Tuning a nanobody against a DUF1499 protein

The surface this nanobody covers, on a DUF1499 domain-containing protein from Gemmatimonadota, is a largely hydrophobic patch of strands and loops. One stretch offers exposed backbone for hydrogen bonding, and charged side chains lie nearby.

Target sequence: MVARGFWEALTQNSAQTQENAEDPRLRGRTYVVPFARVWDEIVSMIESHQRWRLIRADEATGLIHAEATARVFRFVDDLRVKVKLDSNALTRVDMWSASRARRGDLGSNARRIARFCRELDRRLGIQS

Starting nanobody: QVQLQESGGGLVQAGGSLRLSCAASGNTSSIELMGWYRQAPGKEREFVAGIFRDGSIYYADSVKGRFTISRDNAKNTVYLQMNSLKPEDTAVYYCAVIETAIVTSTDSDRYWGQGTQVTVSS

Structure prediction before any mutation:
């Protein structure tokens, strides 16, 4: 049944990236951009967002945790980002987005990841 | 399409120096990263040094402090000054160019030079 991946997105409380994800929006990014610039843009992007709150950003480990508050109903979701300088000097960005509410997210976490990646591309000057 | 022309390899005694150069010709406006990889016999190809479009420079840990990469933008040429060479630096050195800002596979998104042999005798 094709529904496993689709059904999981509809009934899950989270989404995450991985390089070979079936959903192209969830494959993350490997940037030909210096780590420091990608890191700074991600932190700036989170800090400038009206409904997001940066909880932790640890550049040494490449880990970021933020909370996202929905405009309606004030649900809080978690956003976690990993930024890694690989052995080829390229910058890998992976993300995990999860709803704290028990009910399914109706694909909202996957959409948040997709929007985040598009905005990051834009801030780095990459055509999308 | 970018074409790469490498030069400067050779045989040198341990402790010596060599300077590699790689000239890019053709449409160079798309270059996001230009740099050097190397492959020793029986080993996988590894990153050595690179210069990003914005001028940022990265080195592999094994060559930091001994190798210096530089770029002449007017000539679209990068140089690798290799000082304090060791026998373990013996390898074929490849110039590489990446023309995309996002990659899906490190191997398929690079243009490679023909390689130049660097041999460091003890």

All structures and binding outcomes here are computer predictions, not measurements. Numbering is sequential along each chain rather than following an antibody scheme.

At the start, the binder's CDR3 loop pairs with the backbone of target Thr30 and Val32, CDR2 covers target Pro34 and Ala89, and all three CDRs meet at target Val32. Each mutant is made from the incumbent, the best design so far.

1. E32Q changes the binder's Glu32, a CDR1 residue resting on target Val32. This mutant is predicted to bind more avidly than the starting design, and it becomes the incumbent. Gln32 keeps the same contact, so the benefit may come from removing a charge beside a hydrophobic side chain.

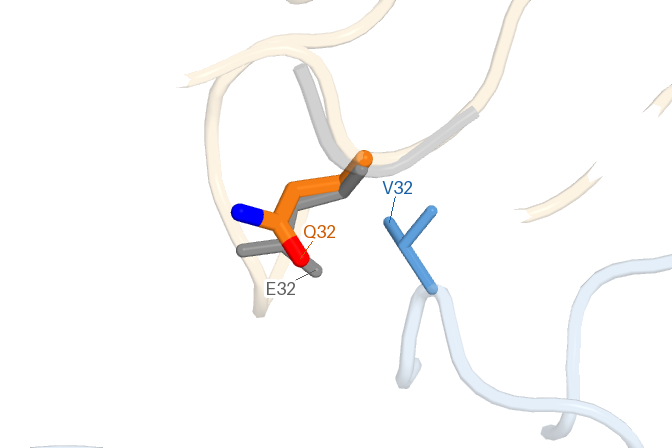
E32Q beside target Val32, with the old side chain gray, the new one orange and the target blue. Here and below, any dashes link polar atoms that lie close in one sampled model; only those that persist from model to model count as bonds in the text.

2. Q32L, S56Y and A101I alter one residue in each CDR, touching target Val32, Pro34 and Ile126 respectively. Here's my read: probably a large loss in predicted affinity. Ile101 adds target Val33, but Leu32 only grazes Val32, and binder Phe52 leaves target Ala89. The added bulk may disturb the fit.

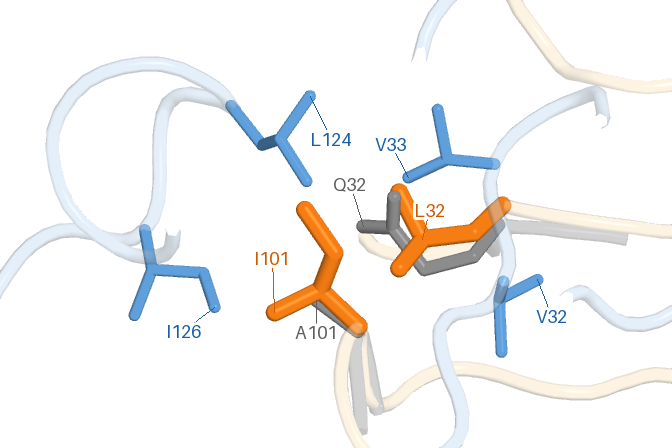
A101I and Q32L with target Val32, Val33 and Ile126.

3. F52Y changes the CDR2 ring lying on target Val32, Val33, Pro34 and Ala89, while I102W changes a CDR3 contact with target Arg29, Tyr31 and Ile126. Computed affinity stays about level with the incumbent's, so neither is kept. Tyr52 hydrogen-bonds to the target's Ala89 backbone, but Trp102 loses target Ile126 and binder Ile98 loses target Leu90. These effects may cancel.

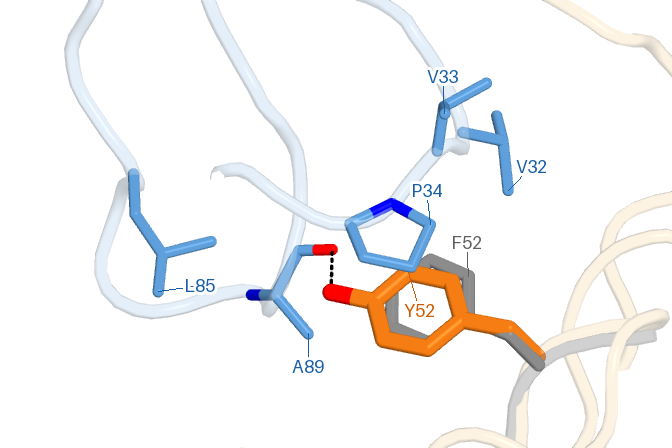
F52Y among target Val32, Val33, Pro34 and Ala89.

4. I98M and T100F sit in CDR3, where Ile98 lies against target Val32 and Leu90, and Thr100 brushes Val32. In this binder, the pair is predicted to reduce binding sharply. The nanobody shifts, and Met98 trades target Leu90 for Tyr31, Val33 and Ile126. Those new contacts apparently cannot replace the original seating.

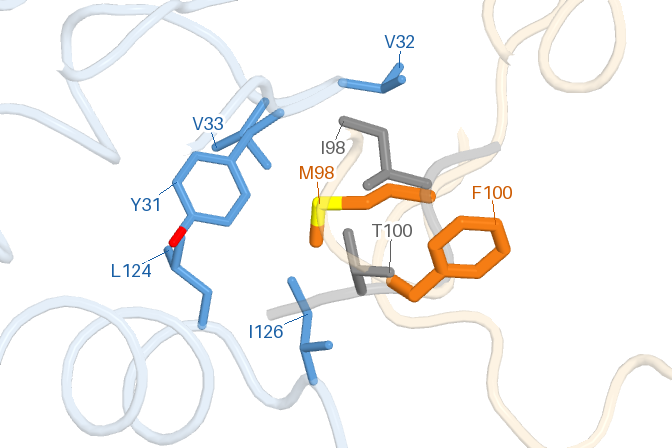
I98M and T100F near target Tyr31, Val32 and Ile126, with the old binder laid onto the new pose.

5. Q32N, F52L and I102K change the binder's contacts with target Val32, the Pro34 patch and the Tyr31 area, respectively. Judged against the incumbent, they confer greatly diminished predicted binding. Leu52 loses target Val33 and Ala89, while Lys102 forms a salt bridge with target Asp121 but sits near positive Arg29. Losing the ring is a plausible cause, though it is not tested alone.

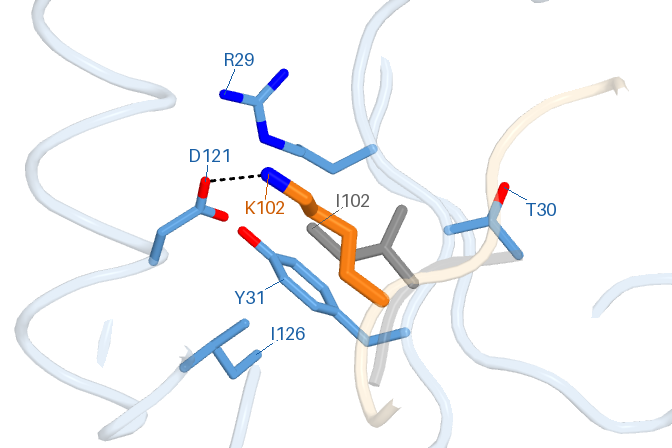
I102K with target Arg29, Tyr31 and Asp121.

6. V103Y replaces a CDR3 valine that leans on target Thr30 and bonds to its backbone. The mutant is predicted to bind less avidly than the incumbent. Tyr103 preserves both interactions and adds target Leu90, so the contacts don't explain the loss. Perhaps valine's branched shape better suits an extended backbone.

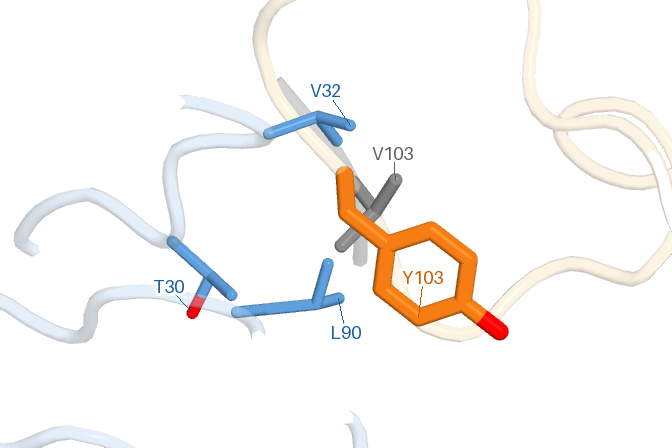
V103Y with target Thr30, Val32 and Leu90.

7. Q32W, F52W and A101Y enlarge three binder residues that meet target Val32, Ala101 doing so through its backbone. My read is a probable loss in modelled affinity. Both tryptophans keep the old contacts and Tyr101 reaches target Tyr31, Asp121, Leu124 and Gly125, but binder Ile102 loses target Arg29 and Ile126. Tyr101 may be crowding its neighbor.

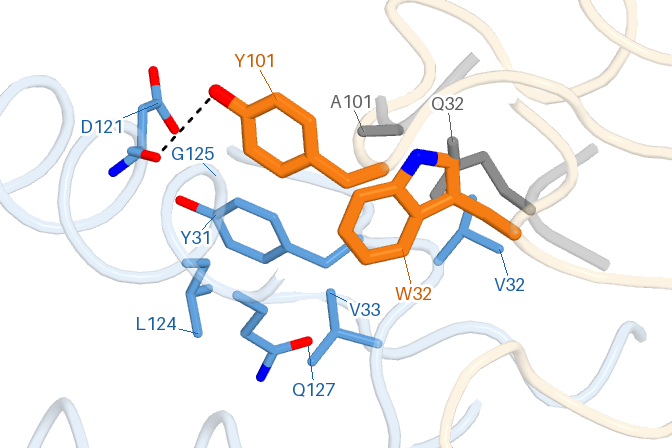
A101Y and Q32W with target Tyr31, Val32, Asp121 and Leu124.

8. L33I changes a CDR1 leucine on target Val32, and F52I replaces the ring spanning target Val32 to Pro34. Predicted affinity sinks far below the incumbent's. No reliable pose emerges, so there are no contacts to interpret, though isoleucine may be a poor substitute for a broad aromatic face.

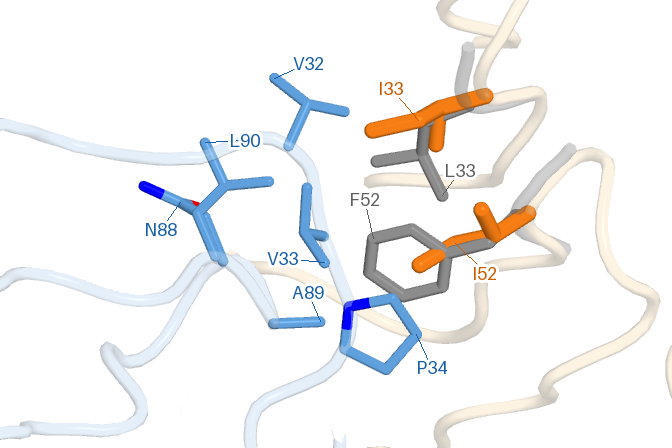
F52I and L33I laid onto the earlier pose, near target Val32, Pro34 and Ala89.

9. Y58E replaces a CDR2 ring on target Pro34, Leu85 and Ala89. In CDR3, I98E alters a contact with target Val32 and Leu90, and R110K a faint one with Asn88 and Leu90. Together they are expected to reduce binding. Glu58 retains only target Ala89, Glu98 only Val32, and Lys110 nothing steady. Carboxylates probably suit this greasy surface poorly.

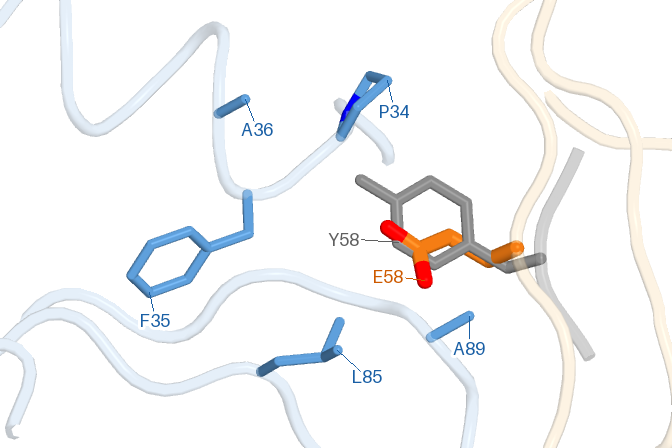
Y58E with target Pro34, Leu85 and Ala89.

10. M34T changes a CDR1 residue with no steady target contact, F52Y the ring over target Pro34 and Ala89, and I102R the residue on target Arg29, Tyr31 and Ile126. Against the incumbent, they confer improved predicted binding, and all three carry forward. Tyr52 bonds to the target's Ala89 backbone. Arg102 keeps isoleucine's contacts and forms a salt bridge with target Asp121, which may outweigh repulsion from Arg29. No single change can claim the credit.

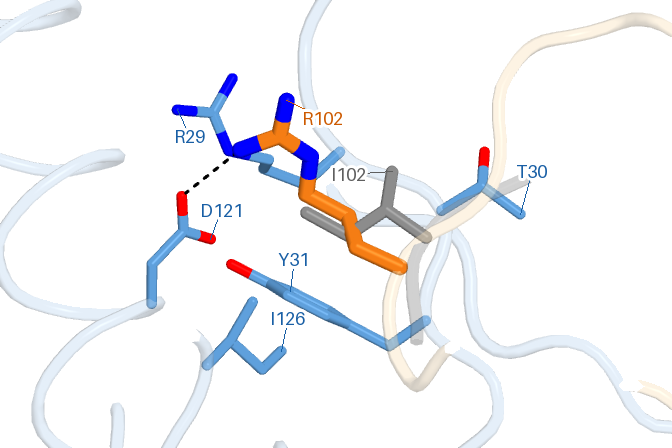
I102R with target Arg29, Tyr31, Asp121 and Ile126.

11. Q32K, L33F and I98V alter three binder residues gathered on target Val32. This mutant is expected to bind less avidly than the incumbent. Lys32 hardly reaches Val32, and Phe33 gains target Ala89 and Leu90 while binder Tyr52 and Tyr58 both lose their packing against Ala89. The new ring may compete with CDR2 for space.

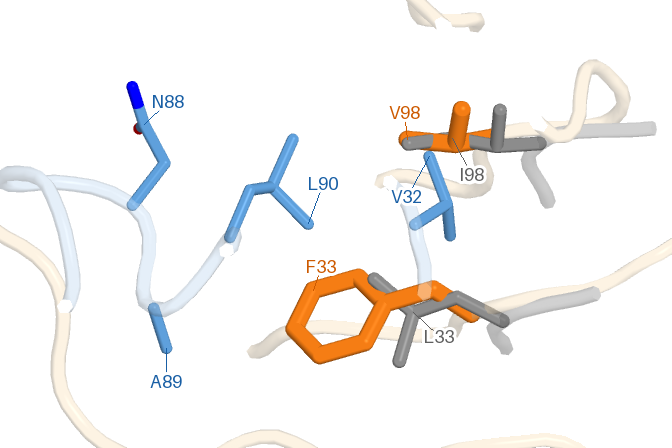
L33F and I98V with target Val32, Ala89 and Leu90.

12. L33Y, Y52F and R102L change the binder residues that respectively touch target Val32, bond to Ala89 and pair with Asp121. I read this as a steep loss in predicted affinity. The pose moves, and although Tyr33 bonds to the target's Asn88 backbone, the Ala89 bond and the salt bridge vanish. Those losses and the bulk at binder position 33 may both contribute.

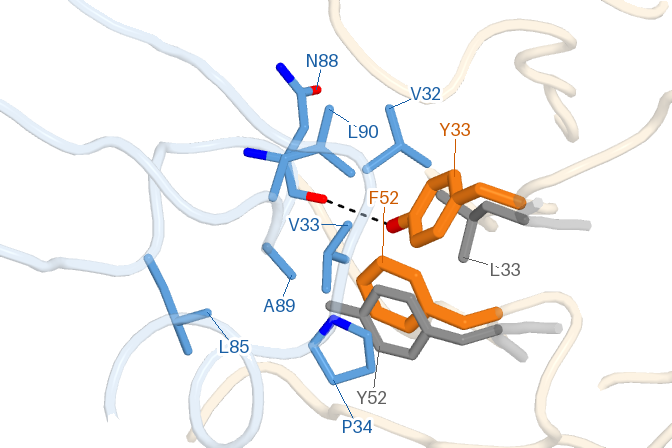
Y52F and L33Y with target Val32, Asn88, Ala89 and Leu90.

13. S105N and D107P lie further along CDR3, where Ser105 touches target Glu19 and Asp107 has no steady partner. Modelled affinity stays roughly level, and the incumbent remains. Asn105 meets target Thr30 and hydrogen-bonds to Asp86, while Pro107 stays off the target and binder Tyr52 loses its packing against target Ala89. It looks like an even trade.

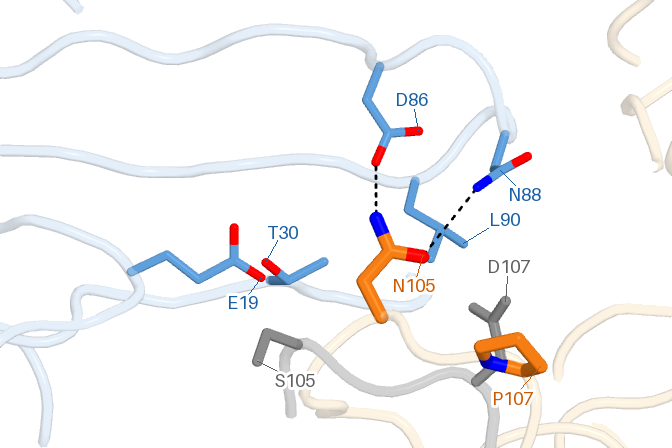
S105N and D107P with target Glu19, Thr30 and Asp86.

14. Y52V shrinks the binder's ring over target Pro34 and Ala89, and A101F enlarges the alanine beside target Ile126. In this binder, the pair is predicted to reduce binding severely. The resulting pose is too uncertain to read, but both changes resemble those in earlier losing mutants.

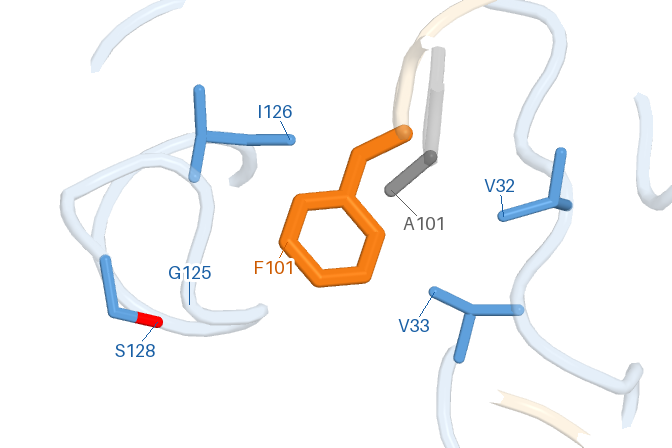
A101F near target Val32, Val33 and Ile126.

15. S56G and Y58L trim CDR2, where Ser56 touches target Pro34, and Tyr58 now covers target Leu85, Ser87 and Ala89 and bonds to the Asp86 backbone. Judged against the incumbent, they confer diminished predicted binding. Gly56 makes no lasting contact and Leu58 keeps only target Leu85 and Ala89, so reduced coverage is the likely reason.

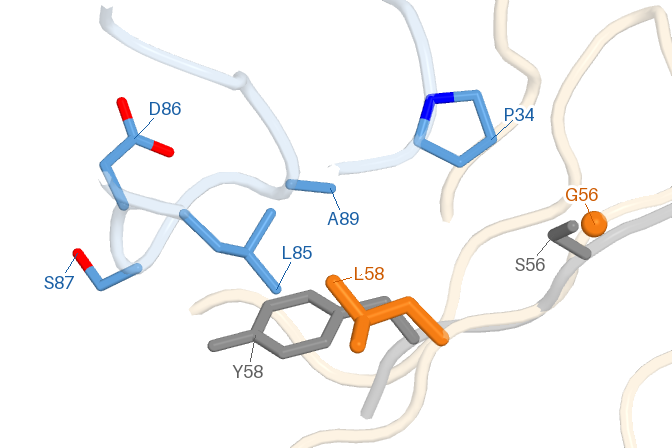
Y58L and S56G with target Pro34, Leu85, Asp86 and Ala89.

16. T100R and D109Y change two CDR3 residues: Thr100 skims target Val32, and Asp109 has no steady contact. The mutant is predicted to bind more avidly than the incumbent, and it takes over. Arg100 still only skims, but Tyr109 settles on target Leu90 and binder Val103 gains target Val32. The extra hydrophobic packing plausibly helps.

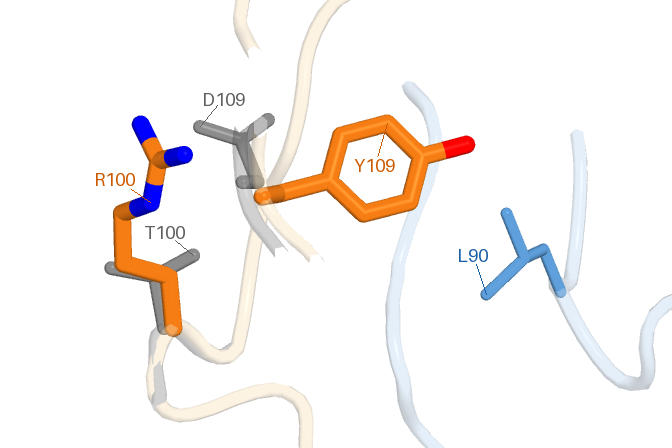
T100R and D109Y with target Leu90.

17. R100F replaces the binder's new arginine, which scarcely meets target Val32. Here's my read: probably no real difference in predicted affinity, so Arg100 stays. Phe100 makes equally little contact. That tolerance hints that D109Y matters more in mutant 16, and I98M in mutant 4.

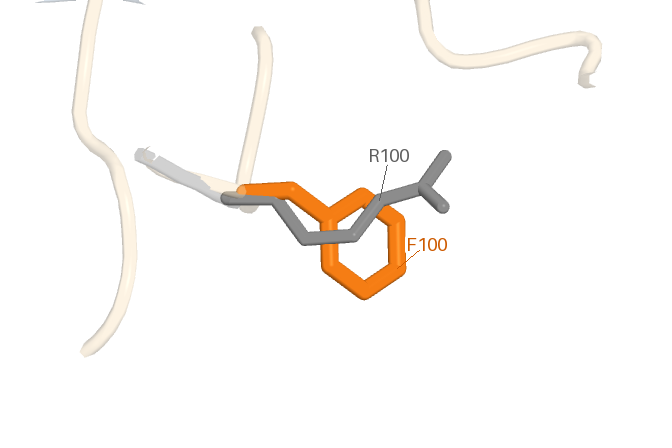
R100F, with no target residue close enough to draw.

The best design overall is mutant 16, which carries E32Q, M34T, F52Y, T100R, I102R and D109Y and is predicted to bind far better than the start.

Final nanobody: QVQLQESGGGLVQAGGSLRLSCAASGNTSSIQLTGWYRQAPGKEREFVAGIYRDGSIYYADSVKGRFTISRDNAKNTVYLQMNSLKPEDTAVYYCAVIERARVTSTDSYRYWGQGTQVTVSS

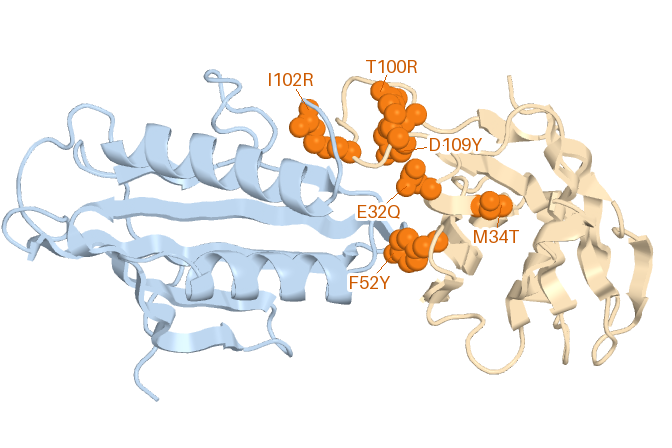
The final complex, with the target pale blue, the binder pale orange and the changed side chains as orange spheres.

For this target, the predictions favor a binder whose Ala101 and Val103 pair with the backbone of target Val32 and Thr30, with Leu33, Ile98 and a neutral Gln32 around the Val32 side chain. They favor aromatic rings at binder positions 52 and 58 over the target's Pro34, Leu85 and Ala89 patch. Binder Arg102 reaching target Asp121 and Tyr109 covering target Leu90 also look useful, though each arrives with other changes. Binder positions 100, 105 and 107 appear more forgiving.

The predictions disfavor tyrosine at binder position 103. On the evidence of combined changes, they also argue against removing either CDR2 ring, adding bulk at 33 or 101, and placing acidic side chains on the hydrophobic patch.